Substitutions in a nanobody against a DUF982 protein

The target was a DUF982 domain-containing protein from Phyllobacteriaceae bacteria, and the sequence used may be one domain of it.

Target sequence: MNPEAFSSPLFVKRAAYVVQEIAGLADAIDFLNDWPEDRRDMIHEAALRACYDAYDGRKPVSVARNAFFGFAKRVAILEDATSAMQWLAACKSGSGKVQL

Starting nanobody (VHH): QVQLQESGGGLVQPGGSLRLSCAASGFTLRYDIMSWVRQAPGEGREWVSDIQPLNGRTFYADSVKGRFTIARDNVKNTLYLLMDSLKSDDTAVYYCARKRSIRSRGLEGLDHWGQGTQVTVSS

Backbone model:
Amino acid sequence: MNPEAFSSPLFVKRAAYVVQEIAGLADAIDFLNDWPEDRRDMIHEAALRACYDAYDGRKPVSVARNAFFGFAKRVAILEDATSAMQWLAACKSGSGKVQL
Amino acid sequence: QVQLQESGGGLVQPGGSLRLSCAASGFTLRYDIMSWVRQAPGEGREWVSDIQPLNGRTFYADSVKGRFTIARDNVKNTLYLLMDSLKSDDTAVYYCARKRSIRSRGLEGLDHWGQGTQVTVSS
């Protein structure tokens, strides 16, 4: 079992028709590090802090997943997991982007 | 615009100490992985140290471990490299840079470099 993996992946919109799988802490941290500087707020910071705390072993991975979920929901990028999982299963993609 | 400006270099004798500074503008150091990198004359670049955002966990190349300390002042938005017990091998231009991925190793994923600051260790 990957100790950095989420209990289930989250899927976020990267752009129109581009969905990205967030399967664990490294994916979440990299996504949050790429977030626009002028849109980083307390919700972004809370998610980033939780992910780093879990990455360092100071908090459960589930806490980081919940924080990232809250961020993704707040900024309205959360994508339907069923649709994204069907696409990923068909393509055999890991933590990659699915482009239509 | 993201900008990084290094300072604090100079000429120092072996065994001496220096503190390098890296003033950041256009982004908040608090949220990014920050790195020190150096380049000796006629050599390739060598990774020196990283500091993680928020928790402040630090990492060092074996060549500097125990002698150098990376630090961050979030109020001044400034990165530091405290160098002790300097050796001639430490002579280089020192750059700060931002690391964009937690998965990156060494020099990978570094963006936005300063002009560098020269450190010269000579007897």

The site was mostly helical, with nonpolar and aromatic residues (Ala26, Ile29, Leu48, Tyr52, Tyr55) among acidic ones (Asp27, Asp30, Glu37, Glu45, Asp56) and a few arginines. Numbering is sequential along each chain and follows no antibody scheme. All structures and binding outcomes here came from computation rather than experiment.

At the start, the nanobody's CDR1 loop met target Glu45 and Leu48, CDR2 lay against the helix from Glu45 to Asp56, and CDR3 reached the region around Ala26 and Asp30. Each variant was made from, and compared with, the best design so far, called the template.

1. N55E, in CDR2, scored above the starting design and became the template. Binder Asn55 had formed a hydrogen bond with target Asp56, whereas the glutamate lost that bond and sat near target Asp53. Neighboring negative charges usually repel, so these contacts did not explain the gain.

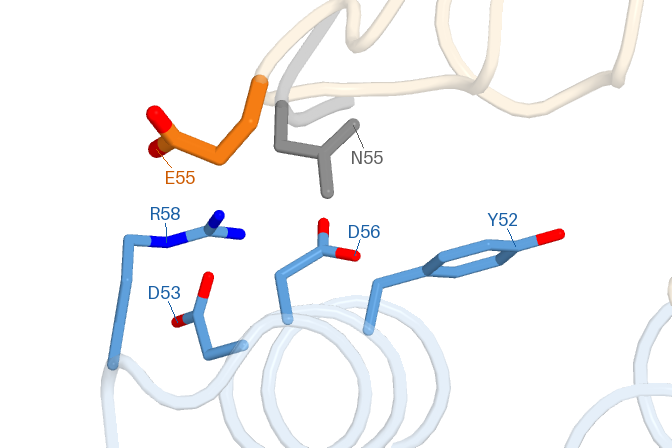
Binder substitution N55E, with the old side chain in gray, the new one in orange, and target Tyr52, Asp53, Asp56 and Arg58 in blue. Each close-up shows one of several predicted models, with close polar atoms joined by dashes; the description keeps to bonds found in a majority of the models.

2. P53V + R98L was predicted to be very damaging and was dropped. In the template, CDR2 Pro53 rested on target Tyr52, and CDR3 Arg98 formed a salt bridge with target Glu37. The variant could not be placed reliably on the target, and neither substitution could be blamed alone.

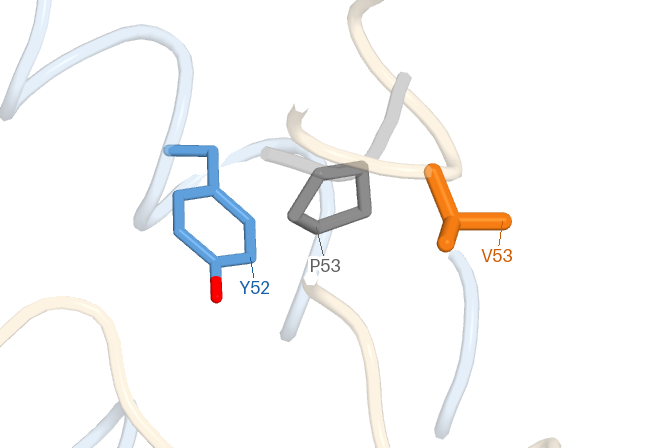
P53V in the binder, beside target Tyr52.

3. R30A + I33F, both in CDR1, scored far below the template. Binder Arg30 had paired with target Glu45 while lying near target Arg49, and binder Ile33 had only grazed target Asn33 and Tyr52. Alanine cannot form a salt bridge and phenylalanine needs more room, so either might have contributed, but no dependable model of the complex emerged.

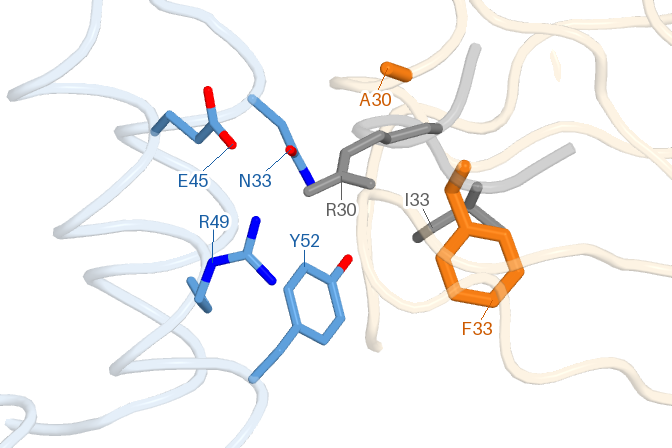
R30A + I33F, with target Asn33, Glu45, Arg49 and Tyr52.

4. L54Y + I102M was expected to hurt binding greatly and was set aside. CDR2 Leu54 had lain against target Leu48 and Arg49. CDR3 Ile102 had nestled among target Ala26, Ile29, Tyr52 and Tyr55, its backbone hydrogen-bonded to Asp30. A longer, flexible methionine may have suited that nonpolar cluster poorly, but the variant's placement was uncertain and the tyrosine could also have been responsible.

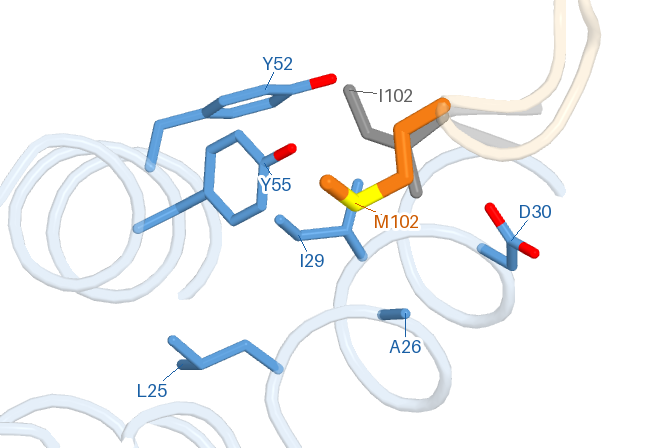
I102M among target Leu25, Ala26, Ile29, Asp30, Tyr52 and Tyr55.

5. For Y31H + I102Y, the predicted effect was strongly negative, and the template stayed. CDR1 Tyr31 had contacted target Glu45 and Leu48, with a hydrogen bond to the glutamate. No trustworthy arrangement was found for the variant. This second loss involving binder Ile102 suggested that its cluster preferred a compact, branched side chain, although neither variant changed it alone.

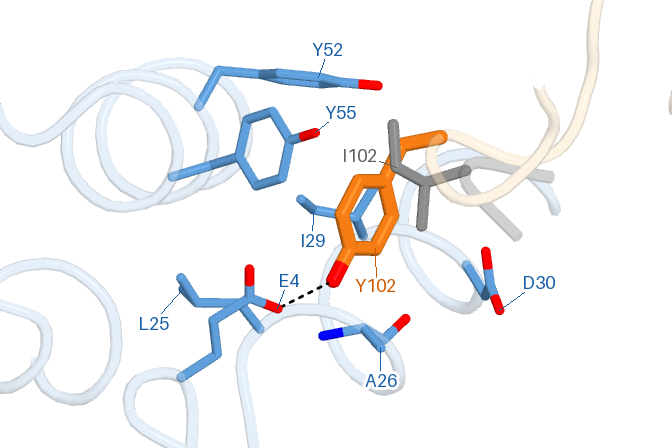
I102Y with nearby target residues, including Ala26, Ile29, Tyr52 and Tyr55.

6. P53G was predicted to be helpful and was carried forward. Glycine kept only a faint contact with target Tyr52, where proline had rested. Elsewhere, binder Thr28 gained side-chain and backbone hydrogen bonds to target Glu37, while salt bridges from binder Asp32 to target Arg40 and from binder Arg98 to target Glu37 disappeared. Glycine allows backbone shapes that proline forbids, which may have let the loops settle differently.

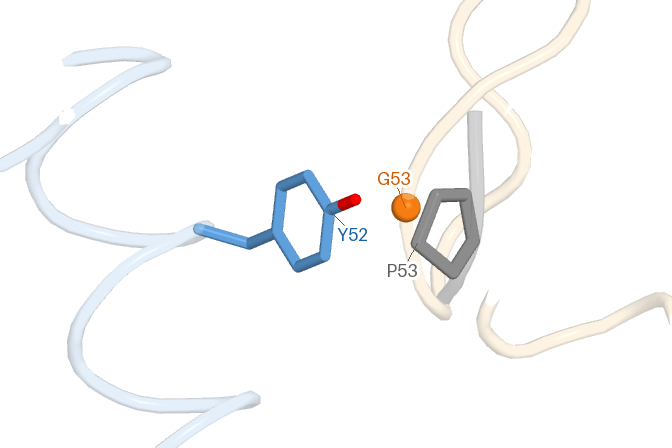
P53G in the binder, next to target Tyr52.

7. T28N, in CDR1, scored about level with the template and was not kept. Asparagine, also a small polar residue, reproduced both of threonine's hydrogen bonds to target Glu37, a plausible reason for the tie. Binder Glu55, whose position varied between models, again lay near target Asp53.

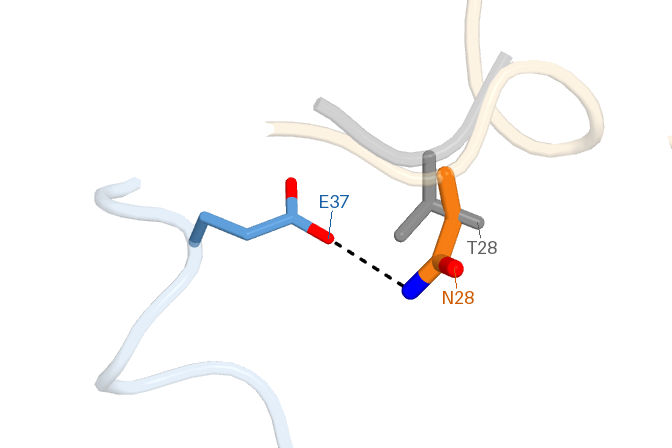
T28N, shown with target Glu37.

8. T28S was predicted to be harmless but offered no gain, so threonine stayed. Serine only brushed target Glu37, without either hydrogen bond, and binder Glu55 approached target Asp53. The bonds from binder position 28 therefore seemed to contribute little.

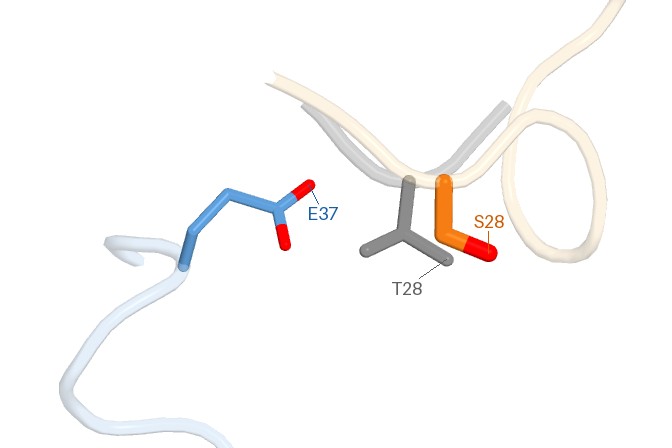
T28S, shown with target Glu37.

9. R100Y, in CDR3, had a neutral predicted effect and was not adopted. In this template, binder Arg100 formed a salt bridge with target Asp34, whereas tyrosine made only marginal contact with target Asp30. Surface salt bridges compete with water and often add little, which may have applied here.

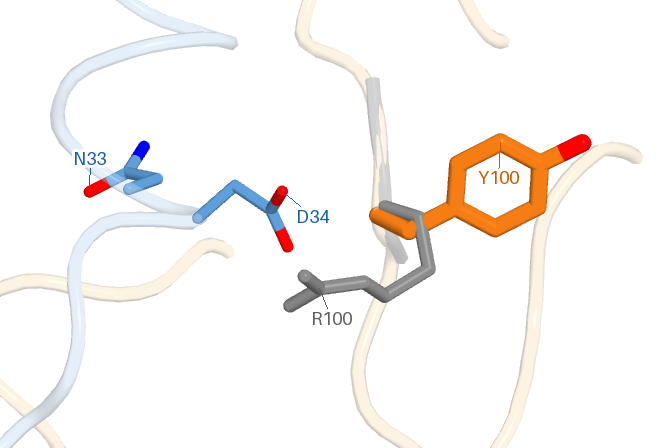
R100Y near target Asn33 and Asp34.

10. R30K was predicted to be tolerated, with no advantage to carry forward. Lysine kept the positive charge but lost arginine's salt bridge to target Glu45 and lay near the similarly charged target Arg49. Binder Thr28 also lost a hydrogen bond to target Glu37. The contacts looked poorer and did not account for the unchanged outcome.

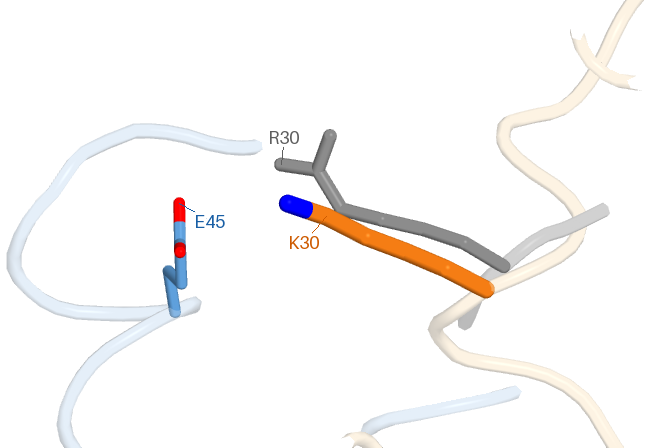
R30K beside target Glu45.

11. R103K, in CDR3, scored about the same as the template, which was retained. Like arginine, lysine leaned on target Ala26 and formed a salt bridge with target Asp27. Both offer a hydrocarbon stem and a positive tip, apparently enough for this acidic edge of the site.

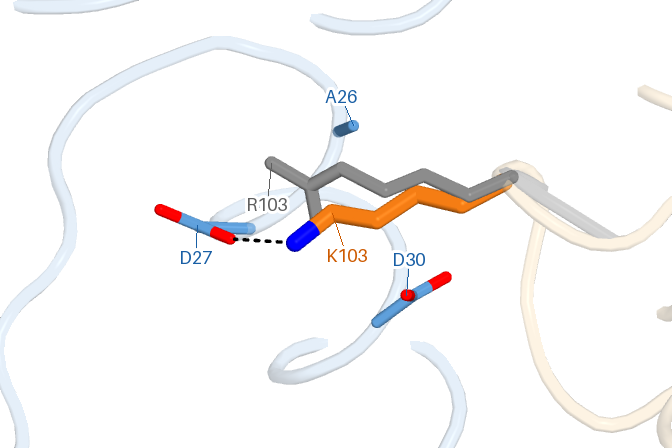
R103K with target Ala26, Asp27 and Asp30.

12. T28Y + R103L was predicted to be very harmful and was discarded. Leucine preserved the contact with target Ala26 but could not pair with Asp27. Tyrosine at binder position 28 lost the hydrogen bonds to target Glu37, while binder Tyr31 gained contact with target Arg40. Since T28S had shed the same bonds harmlessly, the missing charge at position 103 was the likelier cause, though tyrosine's bulk could not be excluded.

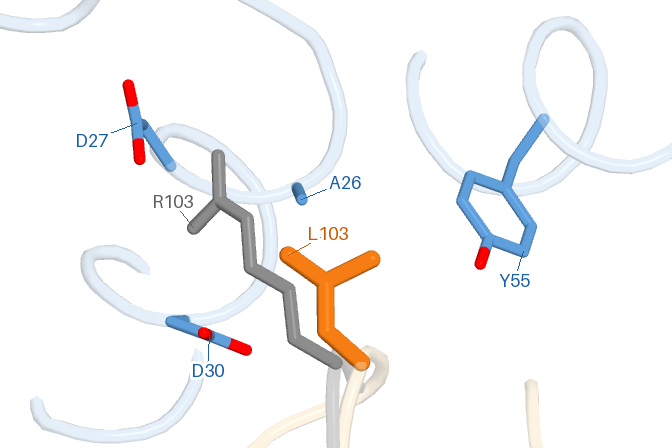
R103L with target Ala26, Asp27, Asp30 and Tyr55.

13. L54F was expected to help binding and entered the template. By this stage binder Leu54 lay against only target Arg49, whereas phenylalanine reached Glu45, Leu48, Arg49 and Tyr52. Its broad, nonpolar ring probably covered this helix face more fully, including the hydrocarbon parts of the charged side chains. The gain came despite binder Glu55 again nearing target Asp53.

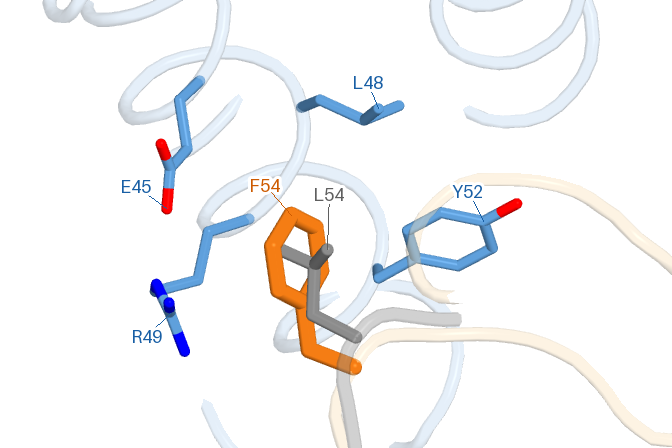
L54F alongside target Glu45, Leu48, Arg49 and Tyr52.

14. For Y31S + K99R, the predicted effect was positive, and both were carried forward. Serine gave up tyrosine's hydrogen bond to target Glu45 and its contacts with Glu45 and Leu48, keeping only the backbone hydrogen bond to target Tyr52. Neither lysine nor arginine at CDR3 position 99 touched the target consistently. The contacts did not explain the gain, and neither substitution was tested alone.

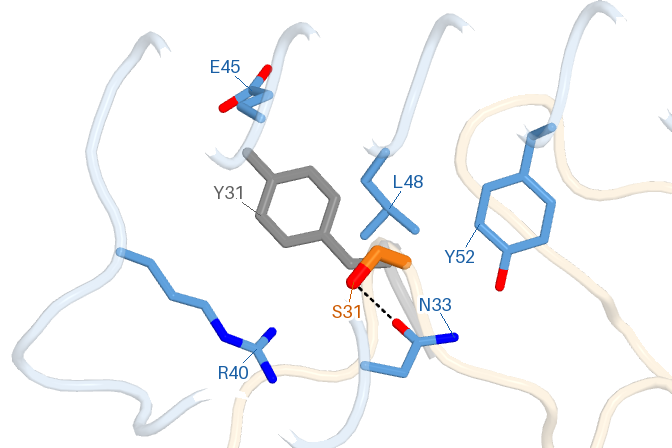
Y31S with target Asn33, Arg40, Glu45, Leu48 and Tyr52.

15. T28N, made on the updated template, again scored about level and was not kept. Threonine now made only its side-chain hydrogen bond to target Glu37, and asparagine added a backbone bond. As before, the outcome seemed insensitive to this bonding.

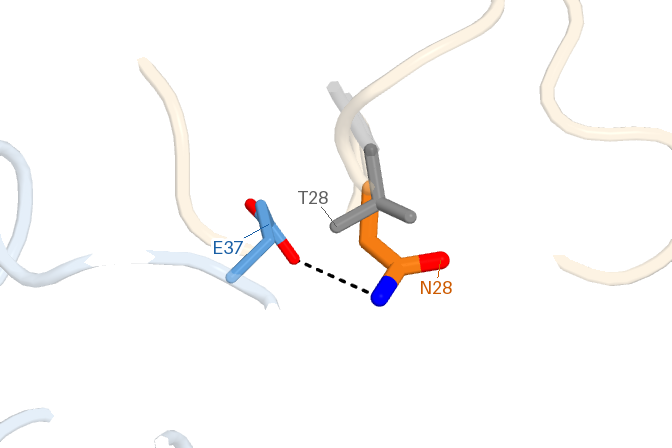
T28N in the binder, beside target Glu37.

16. T28V was expected neither to help nor to hurt, leaving the template unchanged. Valine resembles threonine in shape but lacks the hydroxyl, and it bonded to target Glu37 through the backbone instead. Binder Ser31 also gained contact with target Leu48. A polar side chain thus appeared unnecessary at position 28.

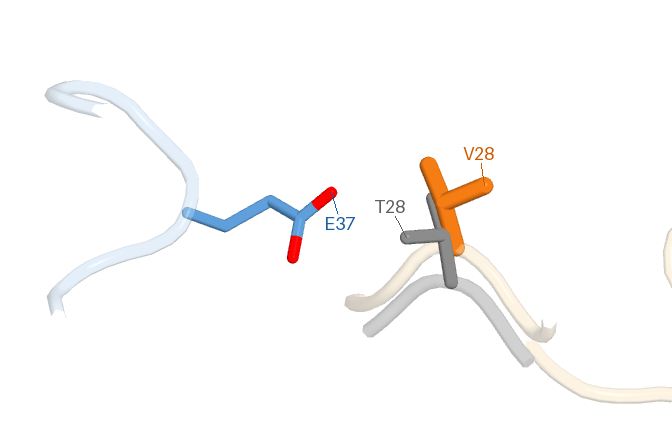
T28V in the binder, beside target Glu37.

17. D32Y, in CDR1, scored far below the template. The aspartate had only skimmed target Asn33 and Tyr52, whereas tyrosine pressed against Asn33 and hydrogen-bonded to its backbone. New hydrogen bonds also linked the backbone of binder Ser31 to target Asn33, and binder Gln52 to target Asp56. These added contacts did not explain the loss, though the large ring may have shifted the loops into a less favorable fit.

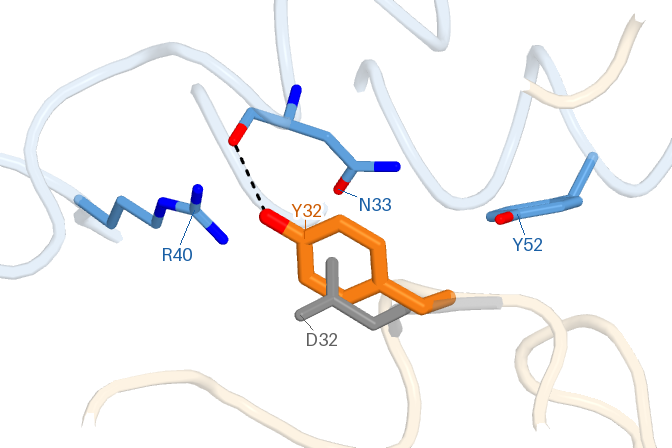
D32Y with target Asn33, Arg40 and Tyr52.

18. I33R + F54H was predicted to be highly damaging and was dropped. Histidine stayed against target Arg49 and hydrogen-bonded to Asp53, but lost phenylalanine's contacts with Glu45, Leu48 and Tyr52. Binder Arg33, like isoleucine, hardly reached target Tyr52. Binder Ser31 and Gln52 settled against that tyrosine, while target Glu37 lost its bond to binder Thr28 and lay near the negative binder Asp32. Reduced nonpolar coverage was a plausible cause, but the arginine could also have disturbed the loops.

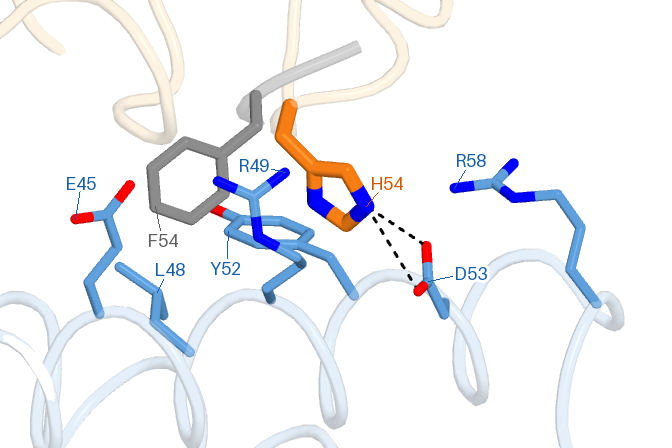
F54H with target Glu45, Leu48, Arg49, Tyr52, Asp53 and Arg58.

19. S101H, in CDR3, was predicted to be tolerated without benefit, so serine stayed. Histidine maintained the hydrogen bond to target Asp30 and also rested against that residue. Either hydrogen-bonding side chain seemed adequate, and the extra contact brought no evident reward.

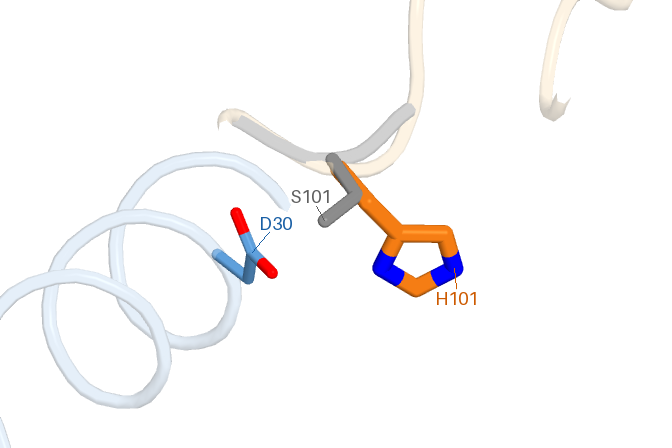
S101H next to target Asp30.

The best design overall was variant 14, which carried Y31S + P53G + L54F + N55E + K99R. It scored far above the starting nanobody, and its interface was predicted with confidence.

Final sequence: QVQLQESGGGLVQPGGSLRLSCAASGFTLRSDIMSWVRQAPGEGREWVSDIQGFEGRTFYADSVKGRFTIARDNVKNTLYLLMDSLKSDDTAVYYCARRRSIRSRGLEGLDHWGQGTQVTVSS

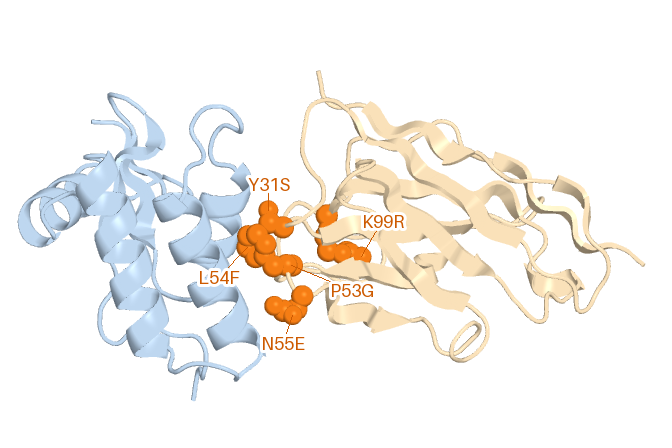
The whole final complex, with the target in pale blue, the binder in pale orange, and side chains that differ from the start as orange spheres.

Against this target, the predictions favored two nonpolar anchors flanked by polar contacts. One was binder Phe54, whose ring covered target Glu45, Leu48, Arg49 and Tyr52. The other was binder Ile102, set among target Ala26, Ile29, Tyr52 and Tyr55, although its importance was inferred only from contacts and paired substitutions. Beside Phe54, the predictions preferred glycine to proline at position 53 and, for unclear reasons, glutamate to asparagine at 55. Binder Ser31 and Arg99 were favored as a pair.

Around the anchors, the models favored a positive side chain at binder position 103, either arginine or lysine, facing target Asp27, and accepted serine or histidine at 101 as a partner for target Asp30. Binder Arg30 and Arg57 paired with target Glu45 and Asp56, respectively, though lysine served equally at 30 and position 57 was never varied. Binder Phe27 and Thr28 met target Glu37, with several small residues acceptable at 28.

The predictions argued most directly against tyrosine at binder position 32. Paired substitutions also suggested caution about replacing Ile102, removing the charge at 30 or 103, enlarging Ile33, putting a more polar ring at 54, or combining P53V with R98L. Extra hydrogen bonds alone were a poor guide to better predicted binding.